Single-residue variants of an antibody Fv against a bacterial nucleotidyl transferase domain protein

The starting design was an antibody Fv modelled against a bacterial polymerase nucleotidyl transferase domain-containing protein, with its heavy chain mainly on helices and its light chain largely on loops. All structures were computed, and every statement about binding rests on a predicted rating of the interface, not a measurement. Residues are numbered sequentially along each chain, not by an antibody scheme.

Target: MTSQDQTLVELPLSEPQLAAISRACRQHHVARLYLFGSLLRPDYRPGASDIDLLVEFQTLQPTELVDAYFGLEEQLTDSLGTEVDLVMATARRNPIVQADIDATKQLLYAA

Starting design: VH: QVQLVQSGAEVKKPGASVKVSCKAFGYNVWYYYVHWVRQAPGQGLEWVGWIAFHNGRTNYAQKFQGRVTMTRDTSISTAYMELSRLRSDDTAVYYCARQSVLDPYDIIWGQGTMVTVSS VL: DIQMTQSPSSVSASVGDRVTIACRASESIRYDLNWYQQRPGKAPQLLIYAISSLESGVPSRFSGSGSGTDFTLTINSLQPEDFATYYCQQSERRPWTFGGGTKLEIK

This is the structural model for those sequences.
Amino acid sequence: MTSQDQTLVELPLSEPQLAAISRACRQHHVARLYLFGSLLRPDYRPGASDIDLLVEFQTLQPTELVDAYFGLEEQLTDSLGTEVDLVMATARRNPIVQADIDATKQLLYAA
Amino acid sequence: QVQLVQSGAEVKKPGASVKVSCKAFGYNVWYYYVHWVRQAPGQGLEWVGWIAFHNGRTNYAQKFQGRVTMTRDTSISTAYMELSRLRSDDTAVYYCARQSVLDPYDIIWGQGTMVTVSS
Amino acid sequence: DIQMTQSPSSVSASVGDRVTIACRASESIRYDLNWYQQRPGKAPQLLIYAISSLESGVPSRFSGSGSGTDFTLTINSLQPEDFATYYCQQSERRPWTFGGGTKLEIK
Repeated sequence: MTSQDQTLVELPLSEPQLAAISRACRQHHVARLYLFGSLLRPDYRPGASDIDLLVEFQTLQPTELVDAYFGLEEQLTDSLGTEVDLVMATARRNPIVQADIDATKQLLYAA
Repeated sequence: QVQLVQSGAEVKKPGASVKVSCKAFGYNVWYYYVHWVRQAPGQGLEWVGWIAFHNGRTNYAQKFQGRVTMTRDTSISTAYMELSRLRSDDTAVYYCARQSVLDPYDIIWGQGTMVTVSS
Repeated sequence: DIQMTQSPSSVSASVGDRVTIACRASESIRYDLNWYQQRPGKAPQLLIYAISSLESGVPSRFSGSGSGTDFTLTINSLQPEDFATYYCQQSERRPWTFGGGTKLEIK
């Protein structure tokens, strides 16, 4: 069962921002990118709050993965004009963070 | 396996600058942010900022904006923190800490560098 | 900035005691409230991450709890090696901030 409409519908991101995200994801070998956390919270402060992103990369060698991570993080920070907190899907599980991600995440990009 | 070794203690006069180094041994493709944290004698820990080791991007606590500069030299696996216009309340042990991109809770600390600022 | 307030600033306790250390944040913390242990003359070491998750190798007598702005570190059955200073820390929003520390003295 697949839901194609659960992405992007109520996101607080503009069409140019979403296009910039898509370009960065293609350039850095992203399989999926999700928004979660602070941008979806009532206390979000544009320009002052980090944007929390969960990334799944395509299959990459370790050195390629490091380059993709930092390249993506830099490009998104520049394009969105605010700091991003980029969390890899393979990072150590934090049960509280994982539960919040599962309840609130919004798909921004899929390859 | 990875160790961070910091430069030796420094004694400075008010108004001077200090540059602390943090060299990584055991090379690890996993460390990407180097944080700097200080601790005044008998006091708690205070975050100064970080540098992304791969690309040199920095983020400084507002308190230090304009006085701190963080740099790195990838050829010798070394990060630096320079603090200018020193005051007596900058007297502290300065720690570097590496944070893994792949596991944000995998943090490795240097031994600390005592910086003393006195007339 | 999120201000982190710890209490007490110090405590003396005997081996076998239960010790509770409180940490209050000036703004709500959802995920990344961590606890560090610092032995005299050494760098801090991560003890608990994400409110309640024990770092590898940390004994089960340590526990973390809390939500919102109020968080607690508990040490059950205090041991001599637990002599240290304990810091809460939030790493959720920049700048990362620490509590003032709680010095634990064991007698």

Heavy-chain Y33, A52, H54 and V101 surrounded target F70, while heavy-chain R57 and light-chain R94 reached acidic side chains. Light-chain R30 and Y31 met target D100, and both chains contacted target R92.

The first mutant carried light-chain S52Y, at a CDR-L2 serine with no consistent target contact. Predicted binding was weaker than for the starting design, which remained the template, the best design so far and the basis for the next edit. The mutant could not be placed reliably, so no contacts explained the loss, though an aromatic ring may fit poorly here.

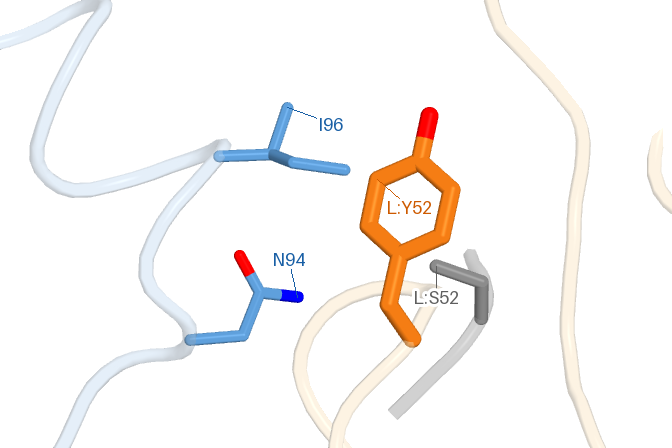
Light-chain S52Y near target N94 and I96, with the old side chain gray, the new one orange and target residues blue. Throughout, dashed lines are the polar contacts of just the one model drawn; the discussion ignores those that don't recur across predictions.

Heavy-chain R57H replaced a CDR-H2 arginine that formed salt bridges with target E73 and E83 and lay against E74 and T77. The mutant was inferior by the score. Its binding mode was uncertain, but histidine, being shorter and mostly neutral, probably could not sustain those ion pairs.

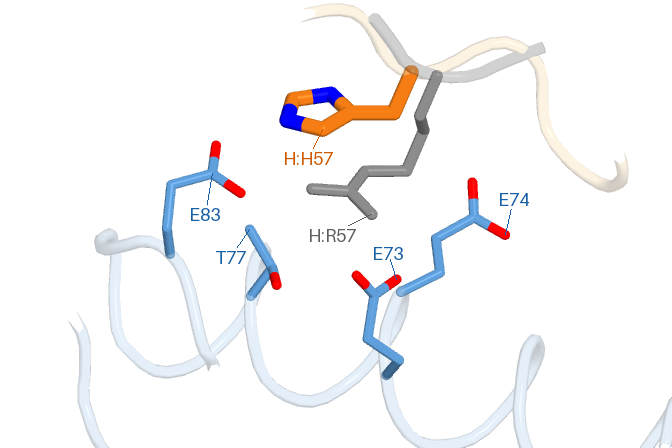
Heavy-chain R57H, overlaid on the template's pose, with target E73, E74, T77 and E83.

Light-chain Y31F removed the hydroxyl from a CDR-L1 tyrosine that rested on target V97 and D100 and hydrogen-bonded to the latter. The predicted effect was negative, and no dependable pose emerged. Since the ring was retained, the hydroxyl's bond to the carboxylate was the likely loss.

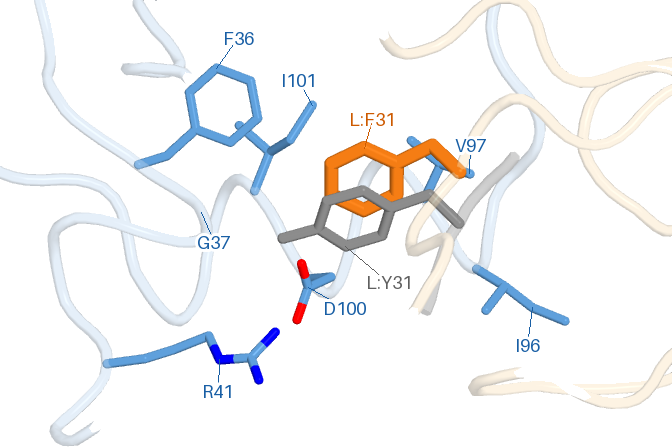
Light-chain Y31F among target residues including F36, V97 and D100.

In CDR-H3, heavy-chain L102Y altered a leucine that touched target L65. The edit was predicted to be severely damaging. The model gave no trustworthy arrangement, but a long, rigid tyrosine may not fit where leucine met the helix.

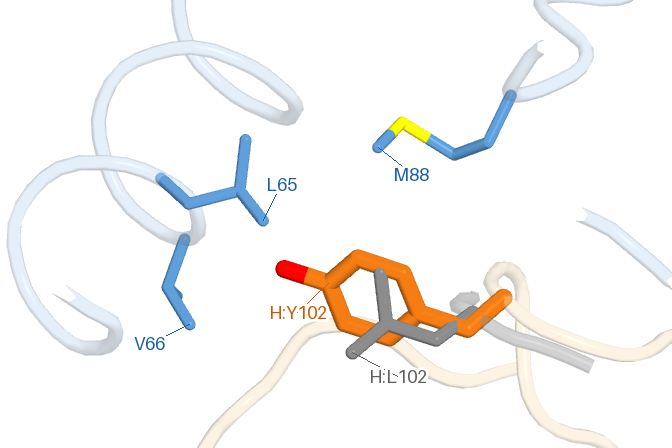
Heavy-chain L102Y beside target L65, V66 and M88.

Light-chain R94N exchanged a CDR-L3 arginine that paired with target D50 and E83. Predicted binding was much weaker, and the complex was poorly defined. Asparagine presumably lacked both the charge and the reach to engage these carboxylates.

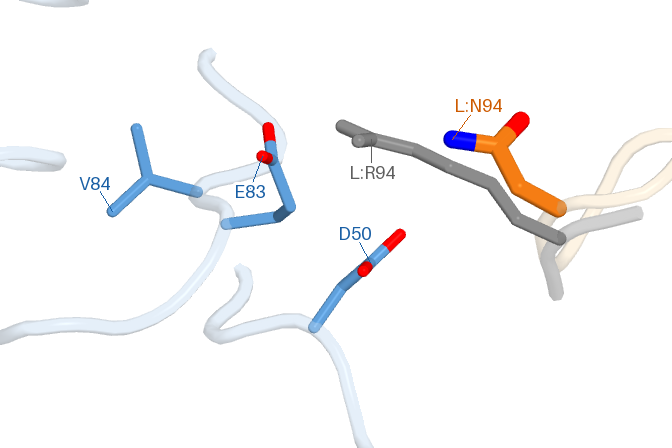
Light-chain R94N, overlaid on the template's pose, with target D50, E83 and V84.

Light-chain S52I returned to the CDR-L2 serine that had no regular partner. The mutant was superior by the score and became the template. The isoleucine packed against target N94 and I96, and neighbouring light-chain S53 gained a hydrogen bond to target N94. A compact aliphatic side chain probably covered the nonpolar surface of target I96 and helped seat the binder's loop.

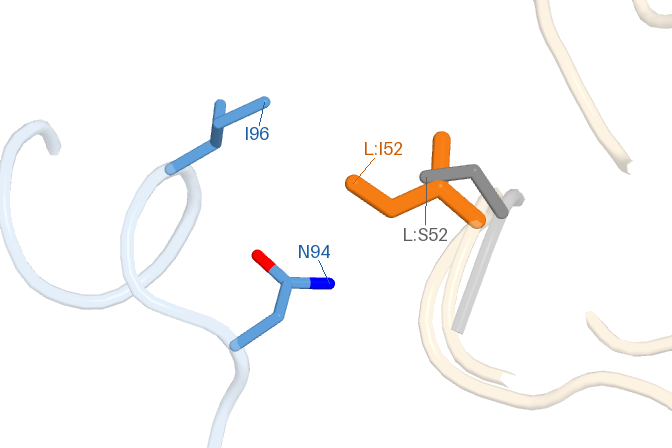
Light-chain S52I beside target N94 and I96.

Light-chain I52W then enlarged the residue lying against target N94 and I96. The predicted effect was strongly negative, and isoleucine stayed. Tryptophan kept those contacts and added target P95, while light-chain R30 gained packing against target D100, so the contacts alone did not explain the drop. Together with the tyrosine mutant, it suggested that bulky aromatics suit this position poorly.

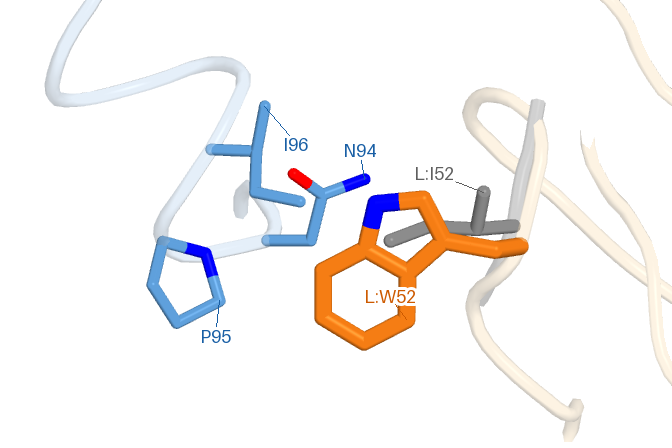
Light-chain I52W with target N94, P95 and I96.

Heavy-chain A52Y changed a CDR-H2 alanine that sat against target F70. This mutant was far inferior by the score and had no reliable pose. With other heavy-chain residues already around that phenylalanine, there was probably no room for another ring.

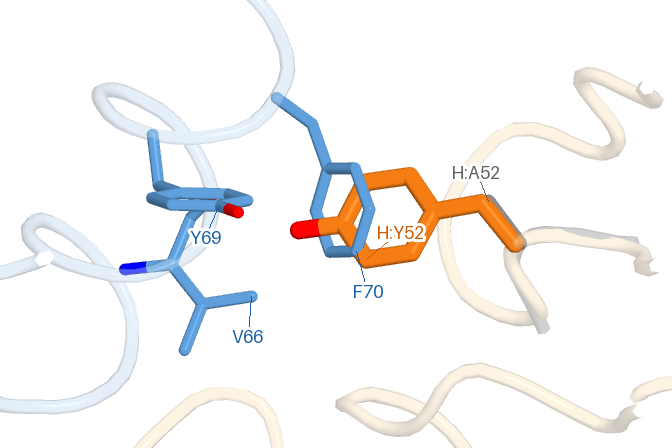
Heavy-chain A52Y, overlaid on the template's pose, with target V66, Y69 and F70.

Light-chain R94N was tried again on the current template, where the arginine formed salt bridges with target E83 and D85 and a hydrogen bond to the backbone of target V84. Predicted binding was again much weaker, with the placement unresolved. The arginine's partners had shifted, but this acidic patch still appeared to need a long cation.

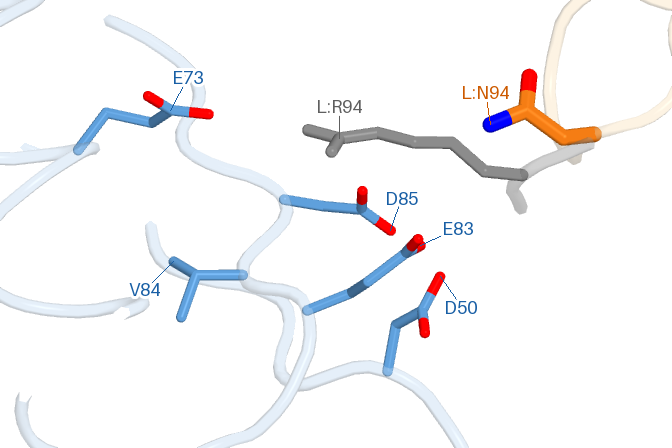
Light-chain R94N with target D50, E73, E83, V84 and D85.

Heavy-chain R57Q replaced the CDR-H2 arginine, which in this template only lay against target E74. The edit was predicted to be highly damaging, and the mutant could not be positioned with confidence. That modest contact hardly accounted for so large a loss; longer-range attraction to the acidic helix may have mattered.

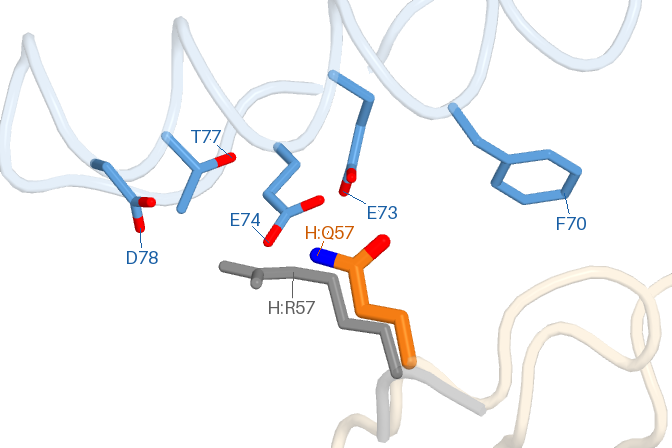
Heavy-chain R57Q, overlaid on the template's pose, with target F70, E73, E74, T77 and D78.

Light-chain Y31L substituted a tyrosine that now touched target F36, V97, D100 and I101 and still hydrogen-bonded to D100. Predicted binding was weaker. Leucine contacted target I96, V97 and D100, but lost the hydrogen bond and the reach to F36 and I101. Those losses apparently outweighed a regained salt bridge from heavy-chain R57 to target E73 and new packing of light-chain R30 on target G37.

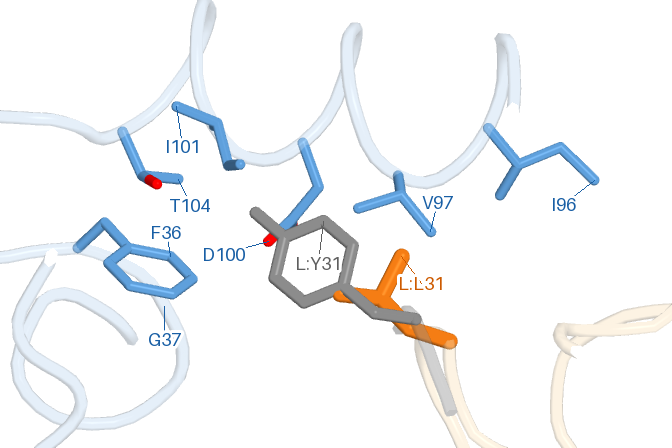
Light-chain Y31L among target residues including F36, I96, V97, D100 and I101.

Light-chain D32K reversed the charge of a CDR-L1 aspartate that made no lasting target contact. The predicted effect was positive, and the edit joined light-chain S52I in the template. The lysine formed salt bridges with target D52 and D85, while light-chain R30 paired with target D52 and heavy-chain R57 with target E73. Light-chain I51 also reached target I96, although some packing on target F36, A91 and R92 was lost. Replacing an acid near other acids probably turned repulsion into attraction.

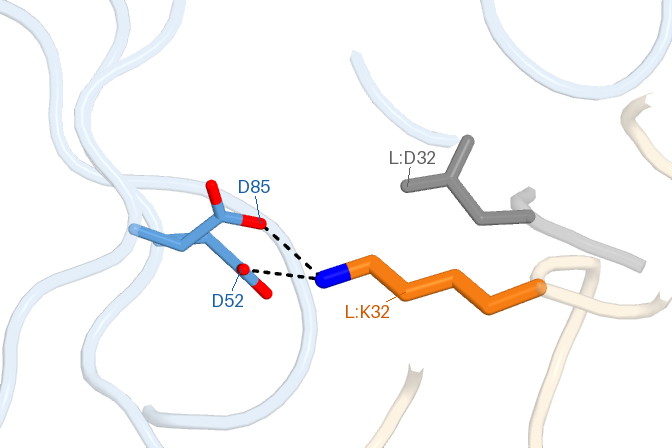
Light-chain D32K with target D52 and D85.

Light-chain S53L altered the CDR-L2 serine that hydrogen-bonded to target N94. The mutant was markedly inferior by the score, with no well-defined pose. A leucine side chain cannot make that bond, and its bulk may also have crowded the target loop.

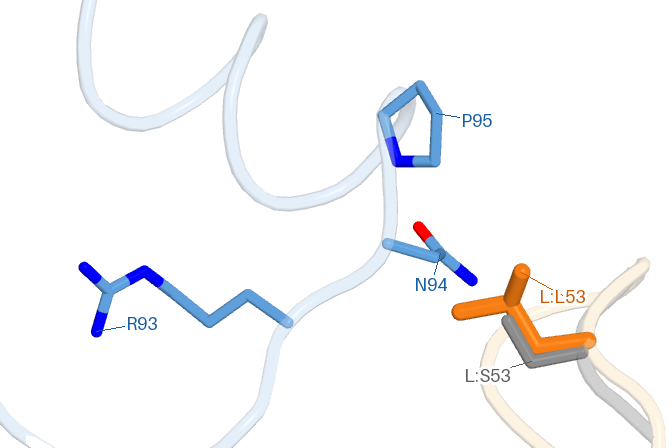
Light-chain S53L, overlaid on the template's pose, with target R93, N94 and P95.

Light-chain R94Q put glutamine in place of the arginine, by now paired with target D50 and E83 again. Predicted binding was far weaker. Glutamine found no stable partner, and heavy-chain H54 lost its packing against target V66 and D67. Like asparagine, the longer amide failed to stand in for arginine, which pointed to charge as the missing property.

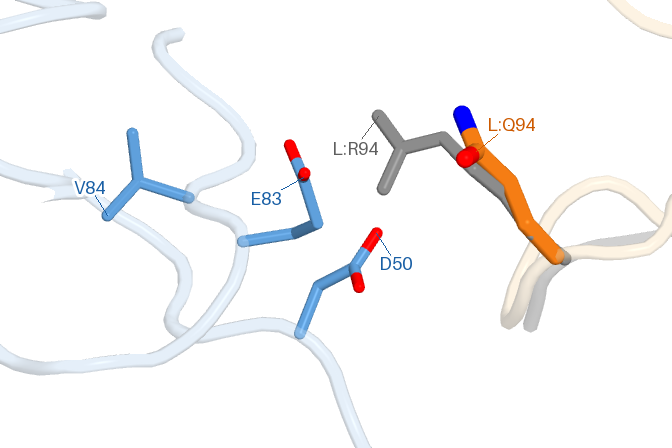
Light-chain R94Q near target D50, E83 and V84.

Heavy-chain D103Y removed a CDR-H3 aspartate that lay against target R92 and formed a salt bridge with it. The edit was predicted to be tolerated, with about the same score, and was not carried forward. The tyrosine made no persistent contact. Elsewhere, heavy-chain Y33 and A52 left target F70 as heavy-chain Y31 moved onto it, and heavy-chain W50 and L102 met target E83 and Y69, respectively. This rearrangement may have offset the lost salt bridge, or the bridge may have contributed little.

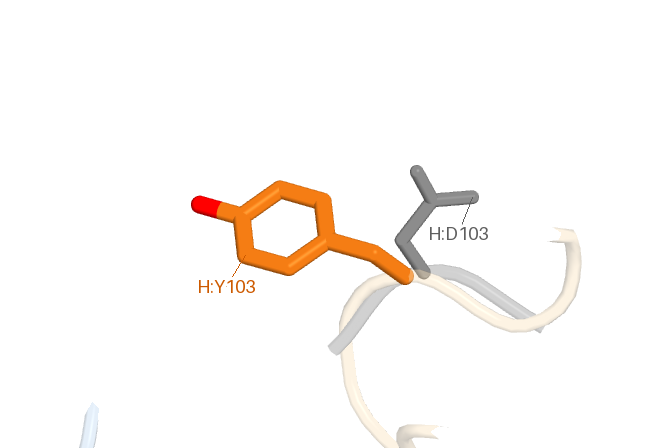
Heavy-chain D103Y, with the template overlaid on the mutant's pose and no target residue close enough to be drawn.

Heavy-chain Y32F took the hydroxyl from a CDR-H1 tyrosine that only grazed target F70. Predicted binding was stronger, and this mutant became the template. The phenylalanine likewise just brushed target F70, while heavy-chain V29 gained contact with target V66 and light-chain I52 lost contact with target N94. The residue's own contacts did not explain the gain, which may have come from a small shift in the loop.

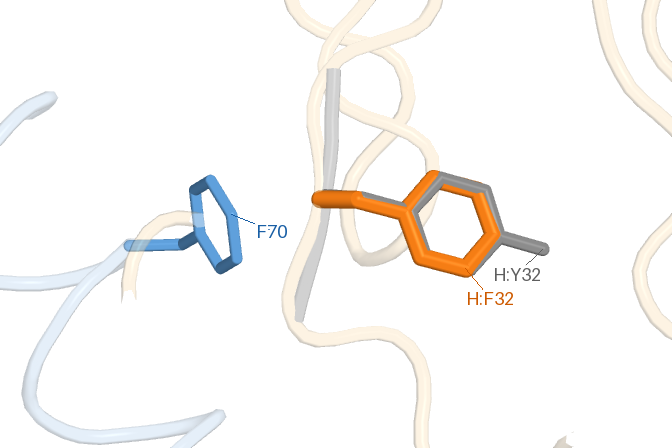
Heavy-chain Y32F near target F70.

Heavy-chain R57Y replaced the arginine, which now formed salt bridges with target E73 and D78 and rested on E74 and T77. The predicted effect was strongly negative. Tyrosine touched target T77 and hydrogen-bonded to D78, but the ion pairs were gone, and heavy-chain V29 and Y31 lost their respective contacts with target V66 and P62. As with histidine and glutamine, loss of positive charge was the likely cause.

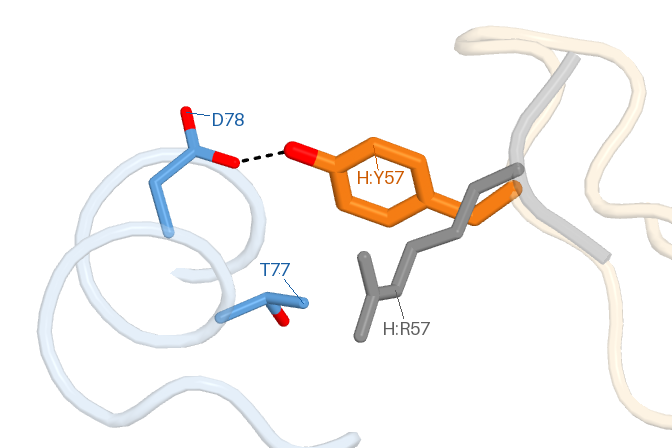
Heavy-chain R57Y, with the template overlaid on the mutant's pose, beside target T77 and D78.

The best design overall combined light-chain S52I + D32K with heavy-chain Y32F. Its predicted binding was much stronger than that of the starting design, and its interface was modelled with confidence.

Final design: VH: QVQLVQSGAEVKKPGASVKVSCKAFGYNVWYFYVHWVRQAPGQGLEWVGWIAFHNGRTNYAQKFQGRVTMTRDTSISTAYMELSRLRSDDTAVYYCARQSVLDPYDIIWGQGTMVTVSS VL: DIQMTQSPSSVSASVGDRVTIACRASESIRYKLNWYQQRPGKAPQLLIYAIISLESGVPSRFSGSGSGTDFTLTINSLQPEDFATYYCQQSERRPWTFGGGTKLEIK

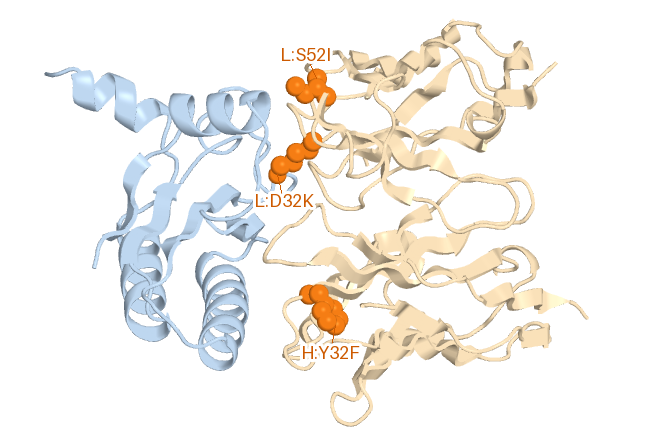
The whole final complex, with the target pale blue, the binder pale orange and the side chains that differ from the start as orange spheres.

Against this target, the predictions favored long, positively charged side chains facing the acidic surface: heavy-chain R57 at target E73 and D78, light-chain R94 at target D50 and E83, and light-chain K32 at target D52 and D85. Around target N94 and I96, they favored a compact hydrophobic residue at light-chain 52 and a small hydrogen-bonding one at light-chain 53. Tyrosine was preferred at light-chain 31, although its hydrogen bond to target D100 was absent from the final model. Along the helix bearing target L65 and F70, the preferred heavy-chain residues were nonpolar: A52, L102 and the peripheral F32. The salt bridge from heavy-chain D103 appeared dispensable. The predictions argued against neutralizing either arginine, leaving an acid at light-chain 32, enlarging light-chain S53 to leucine, or placing large aromatics at light-chain 52, heavy-chain 52 or heavy-chain 102.